Scientist: The target is a stage 0 sporulation protein A homolog from Halarsenatibacter silvermanii. Its sequence, possibly a single domain, is: MLVIDDNSSARKISEEYLQAFGFRTELAVDGETVLEKMKEAETSYDLLLMDWKLPGINGLEAAQKIREEYAVQTRSEIILVSAFDREEIMTEPGSRYISDFLIKPFSPSSLFDTIMDVFGYSGRDIVQE

Our starting antibody Fv, with heavy (HC) and light (LC) chains each numbered sequentially, is: VH: EVQLVESGGGLVQPGGSLRLSCAASGFTSGYKVVHWVRQAPGKGLEWVGLIFLKLTISIYDPKFQDRATISADNSKNTAYLQMNSLRAEDTAVYYCARSGKRGVEYWGQGTLVTVSS VL: DIQMTQSPSSLSASVGDRVTITCRASRDLSNRVNWYQQKPGKAPKVLIYYASNLGEGVPSRFSGSGSGTDYTLTISSLQPEDFATYYCLQNVIPPLTFGQGTKVEIK

A model of the two together, with the target as the first chain:
Amino acid sequence: MLVIDDNSSARKISEEYLQAFGFRTELAVDGETVLEKMKEAETSYDLLLMDWKLPGINGLEAAQKIREEYAVQTRSEIILVSAFDREEIMTEPGSRYISDFLIKPFSPSSLFDTIMDVFGYSGRDIVQE
Amino acid sequence: EVQLVESGGGLVQPGGSLRLSCAASGFTSGYKVVHWVRQAPGKGLEWVGLIFLKLTISIYDPKFQDRATISADNSKNTAYLQMNSLRAEDTAVYYCARSGKRGVEYWGQGTLVTVSS
Amino acid sequence: DIQMTQSPSSLSASVGDRVTITCRASRDLSNRVNWYQQKPGKAPKVLIYYASNLGEGVPSRFSGSGSGTDYTLTISSLQPEDFATYYCLQNVIPPLTFGQGTKVEIK
Repeated sequence: MLVIDDNSSARKISEEYLQAFGFRTELAVDGETVLEKMKEAETSYDLLLMDWKLPGINGLEAAQKIREEYAVQTRSEIILVSAFDREEIMTEPGSRYISDFLIKPFSPSSLFDTIMDVFGYSGRDIVQE
Repeated sequence: EVQLVESGGGLVQPGGSLRLSCAASGFTSGYKVVHWVRQAPGKGLEWVGLIFLKLTISIYDPKFQDRATISADNSKNTAYLQMNSLRAEDTAVYYCARSGKRGVEYWGQGTLVTVSS
Repeated sequence: DIQMTQSPSSLSASVGDRVTITCRASRDLSNRVNWYQQKPGKAPKVLIYYASNLGEGVPSRFSGSGSGTDYTLTISSLQPEDFATYYCLQNVIPPLTFGQGTKVEIK
């Protein structure tokens, strides 16, 4: 799991939640560092928990580059984290590259629900074969 | 039809290990979660952990985390529970269960593990 | 960990009785509660999910209610086949935790 947030407190809280769930975590402070980690990774990250508002390229721009430019990482699921509501995010061109959204501040339970919806089956839609 | 079948139970000595299998059939493709739940004789249900099959990542109840491993072989549609350093209190029926539309929904029949000196 | 306390631990009731089982949590569950029925020698079966939704093929005499920390399973008219142990489960955060169970005996 990779947590991308420029706020050190938010980044630490997200790391603590994911680690408490049993996930291995790595951290990045901006969109450019995310892309460097994608290039250097020996294996793909399973999940990116990525803030929308980042210094340099924003979270949606980073998501677009990941989907279009990094074939190994195209299987990564991207959860966009934002203080802004879903409607505002959905007007952005990059929103189509996002697996799901999470509004801050979020609880451990809302994070776990979002992960279960992206990777598990909990009474939500599944891809039909 | 959805089916889960546990196997690998039996008699084990204290300090030994168990390796249980959970073979699944009748599931559609997609993202899936398998749980391991146990029940000591005459006692309640106790969650051991889960695995996200696509990620091959496991989450455990902390009391099992240092001696339990949940894994999967997606090519065989099978999940596994390995537990080491077994004690008498680990005697239980072990269930695997799979998430569905209604949460932890599909359950196997269970396999009994008896830990006895 | 979220603690789940069921009451009563056991009960005995007649066919046709209304039965109520409660589950109290150590924190708000936001309706992320399932109820299971387990008959002797069998695996659990989901009765209620997300606090109030009926599971597949579950008779309408079963219902779930509650909010916050207090949740209830109700059997409106107990039938002989309802002899079982009932469990609540929180699916809010790991570790997932069950209540200790309620054994229902029918005369």

Where is the site?

Colleague: Mainly on helices and neighboring loops, including target Phe21, Phe23 and the stretch from Ser107 to Tyr121. Nothing here has been made or tested; all structures and binding effects are predictions. Each candidate is compared with the incumbent, the best design so far.

Scientist: Does LC S30E do anything to binding?

Colleague: Yes, it is predicted to strengthen it. Ser30 in CDR-L1 has no steady contact, whereas glutamate hydrogen-bonds to target Ser107 and Ser109. Its longer reach probably lets it accept bonds from those hydroxyls, outweighing LC Arg32's lost packing on target Asp113. This becomes the incumbent.

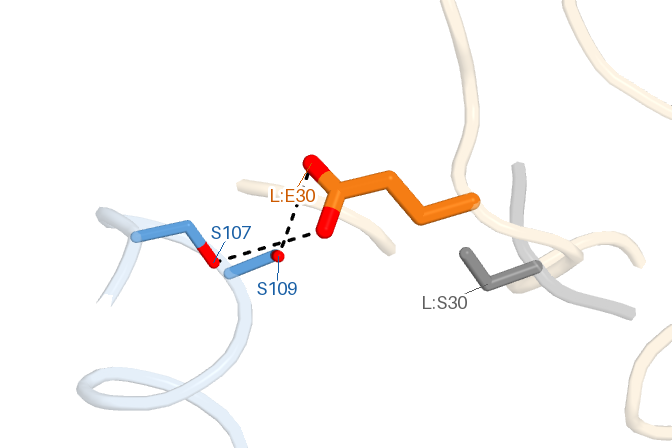
LC S30E beside target Ser107 and Ser109, with the old side chain gray, the new one orange and target residues blue. These views use one predicted model apiece and draw its polar contacts as dashes; the description keeps to bonds found in a majority of the models.

Scientist: Is binding better after HC G30N with HC I59N, or not?

Colleague: Not. It's predicted to be far worse, with no reliable pose. HC Gly30 only grazes target Gly120 to Ser122, while HC Ile59 rests against target Phe23. A polar amide may suit that ring poorly, but either mutation could be responsible. Both are dropped.

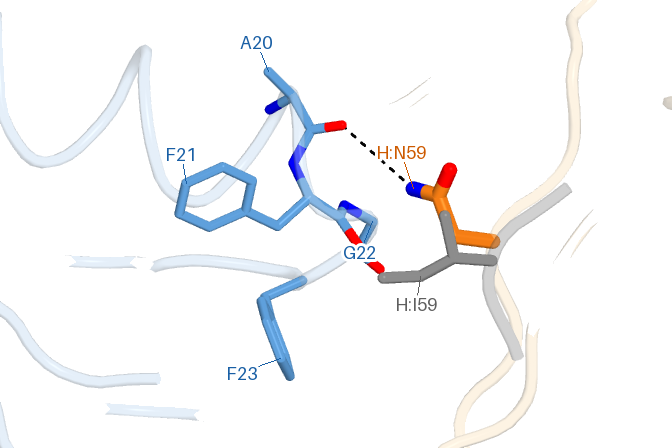
HC I59N with target Ala20, Phe21, Gly22 and Phe23.

Scientist: Do HC I59D and LC L96M make a better or a worse binder?

Colleague: A far worse one in the prediction, again without a trustworthy pose, so the incumbent stays. LC Leu96 only brushes target Phe112. Both polar replacements for HC Ile59 accompany large losses, suggesting that target Phe23 favors a hydrophobic neighbor there, though neither is tested alone.

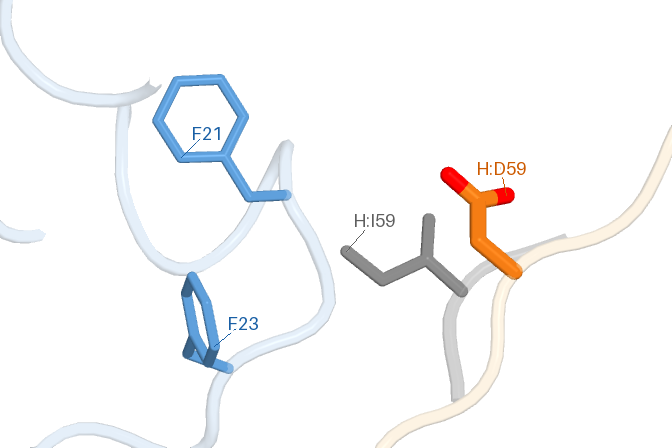
HC I59D near target Phe21 and Phe23.

Scientist: Would you expect HC L50V with HC K101M to loosen the hold?

Colleague: Yes, I'd expect it to loosen. Neither leucine nor valine at HC 50 makes steady contact. Lys101 in CDR-H3 lies against target Tyr121, whereas methionine merely skims target Gly123. Losing that packing may contribute, as could a smaller residue supporting the loops. Neither is kept.

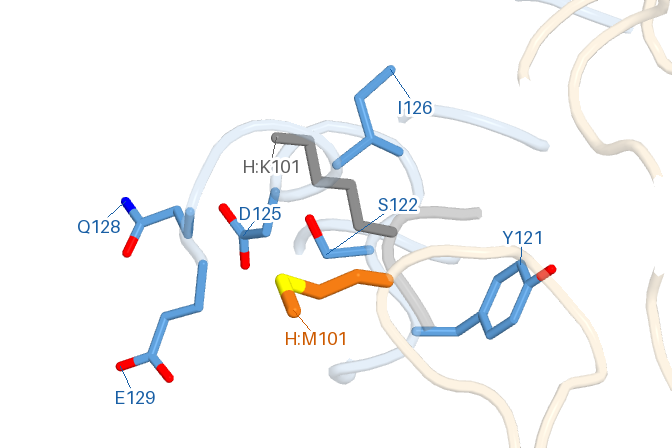
HC K101M with target Tyr121, Ser122, Asp125 and nearby residues.

Scientist: Does LC V92P affect binding at all?

Colleague: Not really, it's predicted to be neutral. Val92 in CDR-L3 packs against target Ser109; proline only grazes Pro108, Ser109 and Phe112. The pose shifts and LC Arg32 picks up packing on Ser109, perhaps compensating. Valine stays.

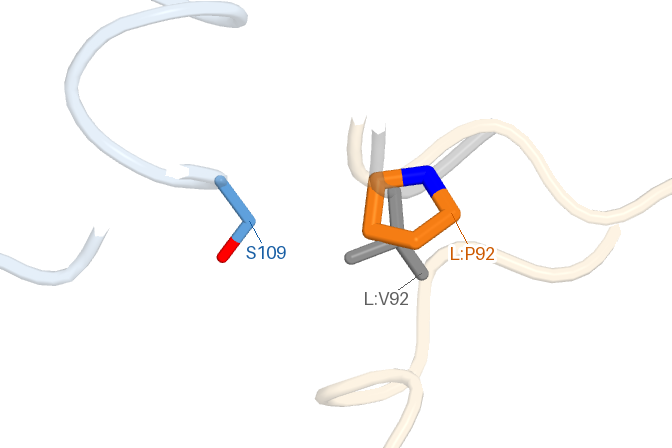
LC V92P beside target Ser109.

Scientist: Is binding better after HC G30D and LC N91Y?

Colleague: Not better; about unchanged in the model. Aspartate skirts target Gly120 to Ser122 as glycine does, and tyrosine, like asparagine, only brushes target Phe112. HC Phe52 loses its packing on target Ile115. Neither new side chain finds a firm partner, and the incumbent stands.

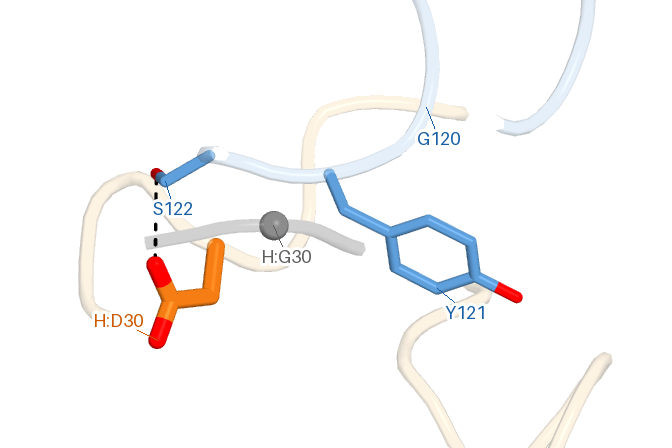
HC G30D near target Gly120, Tyr121 and Ser122.

Scientist: How about HC L55I with HC I57H: a better or a worse binder?

Colleague: A better predicted binder. Both sit in CDR-H2. Ile55 keeps leucine's packing on target Phe119 and adds Asp46, while His57 gives up Asp46 but stays against target Phe23. Isoleucine's branching may fit better, and histidine offers a ring to an aromatic neighbor, but their effects can't be separated. Both enter the incumbent.

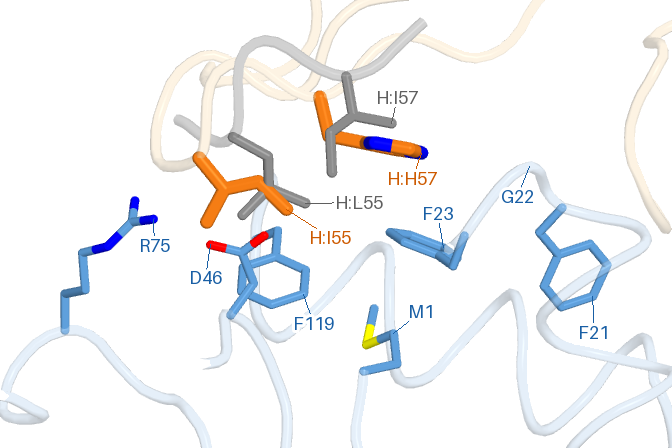
HC L55I and I57H among target residues including Phe23, Asp46 and Phe119.

Scientist: Would you expect LC Y50D with LC P94F to loosen the hold?

Colleague: Yes, the predicted hold loosens greatly, and no dependable pose emerges. LC Tyr50 has no steady contact, but LC Pro94 nestles against target Phe21 and Phe112. Phenylalanine could crowd those rings or reshape CDR-L3, though the new charge may also matter. Both are discarded.

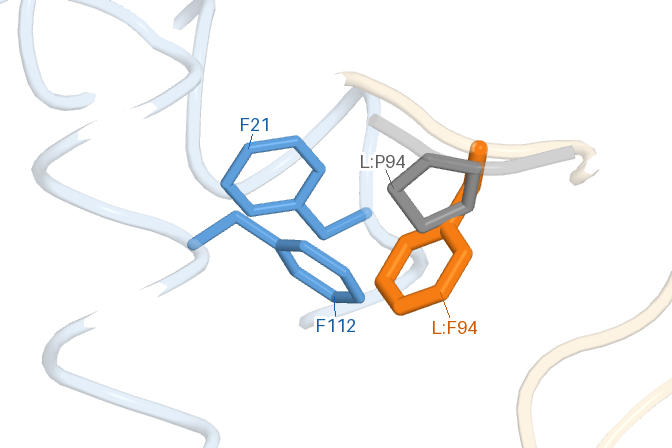
LC P94F, laid onto the earlier design's pose, with target Phe21 and Phe112.

Scientist: Do HC Y31K and LC I93L do anything to binding?

Colleague: Yes, they are predicted to strengthen it. In CDR-H1, Tyr31 leans on target Tyr121, while lysine lies along Val118, Phe119 and Gly120. LC Leu93 keeps isoleucine's contacts with target Phe21 and Pro108 and adds Ser109. HC Lys32 gains a backbone-to-backbone hydrogen bond with target Phe119, although HC Lys101 leaves Tyr121. A closer fit along the helix may explain the gain, and the pair carries forward.

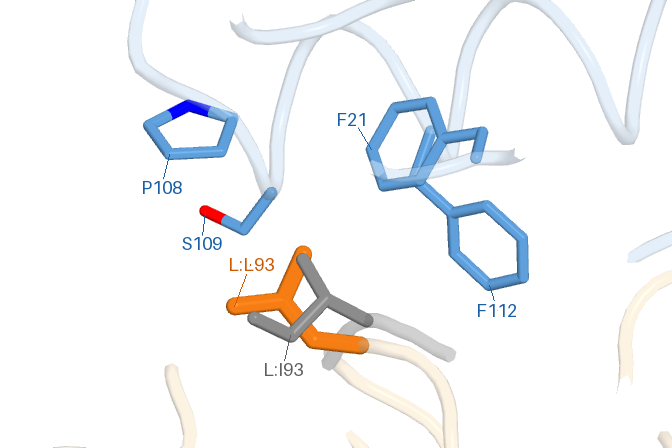
LC I93L with target Phe21, Pro108, Ser109 and Phe112.

Scientist: Is binding better after HC V33I, LC R32Y and LC V92A?

Colleague: Better, yes, as modelled. The larger HC Ile33 extends valine's packing on target Met116 to Phe119 and Gly120. LC Tyr32 packs against target Ser109 and Asp113, giving up arginine's salt bridge to Asp113 but also removing a positive charge near target Arg124. LC Ala92 makes a backbone hydrogen bond to Ser109, which valine only grazes.

Scientist: And around them?

Colleague: HC Leu50 now meets target Met116, HC Phe52 meets Phe23, and HC Lys54 bonds to Arg75's backbone. LC Glu30 and Leu93 lose their Ser109 contacts, and HC Lys101 leaves target Ile126. Fuller packing and less repulsion plausibly help, but no mutation earns sole credit. All three join the incumbent.

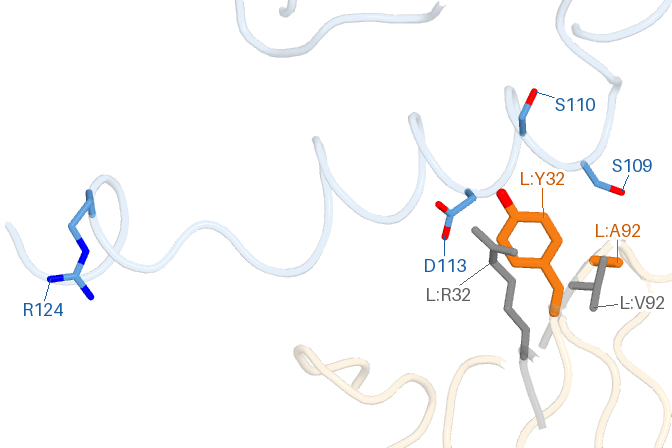
LC R32Y and V92A with target Ser109, Ser110, Asp113 and Arg124.

Scientist: Does HC G100A give a better or a worse binder?

Colleague: Neither; predicted binding stays comparable. Gly100 scarcely reaches target Tyr121, and alanine makes no steady contact, so the added methyl seems to have nothing to engage. Glycine stays.

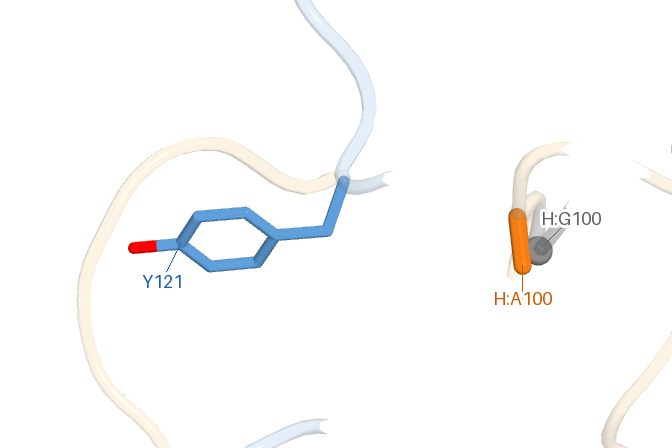
HC G100A near target Tyr121.

Scientist: Would you expect HC I33L with LC A92L to loosen the hold?

Colleague: Yes, it loosens in the prediction. HC Leu33 keeps target Met116 and Gly120 but misses Phe119. LC Leu92 packs on target Ser109 without alanine's backbone bond. The pose shifts, undoing those recent contacts of HC Leu50, Phe52 and Lys54. There are gains, including hydrogen bonds from LC Glu30 to Ser109 and LC Tyr32 to Asp113, but apparently too little to compensate. The incumbent stays.

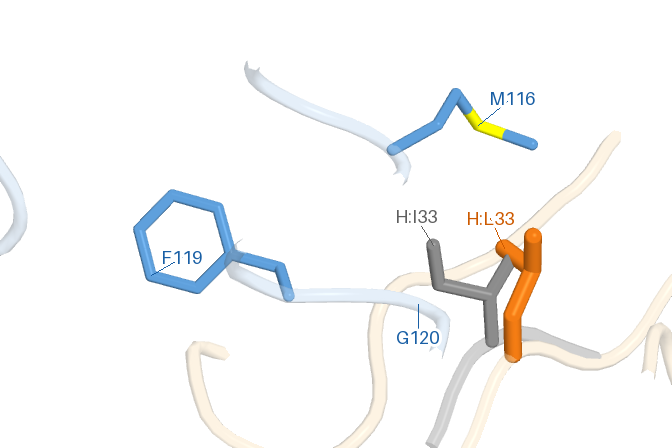
HC I33L with target Met116, Phe119 and Gly120.

Scientist: Do HC R102K and LC N91Y change binding at all?

Colleague: Not really, the computed effect is neutral. Neither basic residue at HC 102 steadily contacts the target, and LC Tyr91 only skims target Phe112 and Asp113. Both positions seem peripheral, and neither mutation is kept.

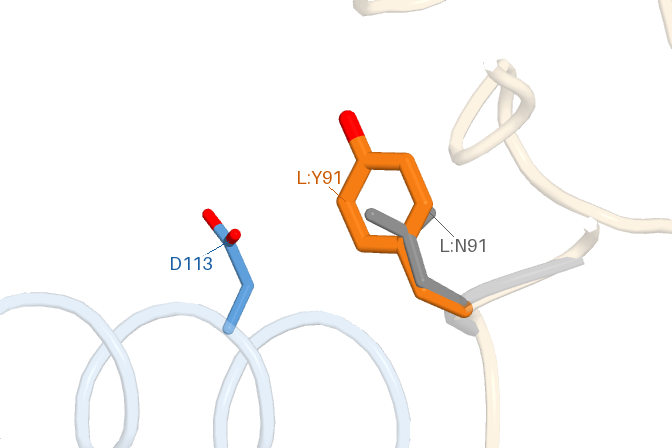
LC N91Y near target Asp113.

Scientist: Is binding better after HC F52Y, LC E30D and LC Y32I?

Colleague: No, it's predicted to be far worse, and the pose is uncertain. HC Phe52 sits among target Phe23, Ile115, Met116 and Phe119, where a hydroxyl could be costly to bury. The shorter LC Asp30 may not reach target Ser107, and LC Ile32 lacks the ring that covers Ser109 and Asp113. Any of these could matter; all are dropped.

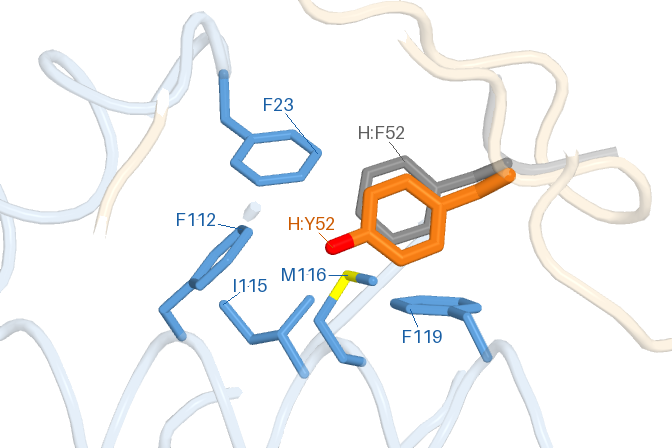
HC F52Y, laid onto the earlier design's pose, with target Phe23, Phe112, Ile115, Met116 and Phe119.

Scientist: Do HC S29Y and HC I55Y make a better or a worse binder?

Colleague: A far worse predicted binder. Ser29 just brushes target Asp125 and Ile55 packs against Asp46 and Phe119, but neither tyrosine makes steady contact. The pose shifts: HC Ile33 loses target Phe119, HC Phe52 loses Ile115, and HC Lys54 loses Arg75. A ring at HC 55 may be too bulky, though it isn't tested alone. Neither is retained.

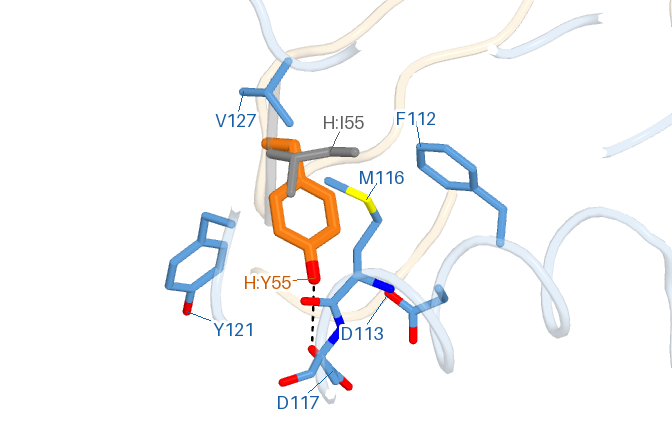
HC I55Y, with the old binder laid onto the new pose, near target Phe112, Asp113, Met116 and surrounding residues.

Scientist: Which design comes out best overall?

Colleague: The one carrying HC Y31K, V33I, L55I and I57H with LC S30E, R32Y, V92A and I93L. It is predicted to bind far better than the start, with a confidently modelled interface. Its sequence is: VH: EVQLVESGGGLVQPGGSLRLSCAASGFTSGKKIVHWVRQAPGKGLEWVGLIFLKITHSIYDPKFQDRATISADNSKNTAYLQMNSLRAEDTAVYYCARSGKRGVEYWGQGTLVTVSS VL: DIQMTQSPSSLSASVGDRVTITCRASRDLENYVNWYQQKPGKAPKVLIYYASNLGEGVPSRFSGSGSGTDYTLTISSLQPEDFATYYCLQNALPPLTFGQGTKVEIK

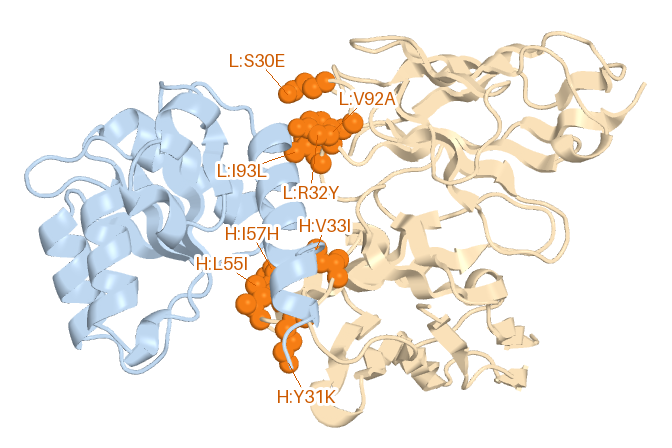
The final complex, target pale blue and binder pale orange, with side chains that differ from the start as orange spheres.

Scientist: So what does this target want from a binder?

Colleague: The predictions favor closely fitting hydrophobic side chains at the center. HC Ile33, Leu50, Phe52 and Ile55 together cover target Phe23, Ile115, Met116 and Phe119. HC Ile59 and LC Leu93, Pro94 and Leu96 cover target Phe21, Pro108 and Phe112.

Around that, they favor well-placed polar partners: HC Lys54 for a salt bridge to target Glu77, HC His57 for Phe21's backbone, and LC Glu30 for Ser107. A small LC Ala92 bonds to Ser109 through its backbone, and aromatic LC Tyr32 lies on Ser109 and Asp113.

They argue against polar residues at HC 59, a hydroxyl at HC 52, large rings at HC 55 or LC 94, and paired leucines at HC 33 and LC 92, though each warning comes from combined mutations. The changes tried at LC 91, HC 100 and HC 102 offer no clear predicted gain.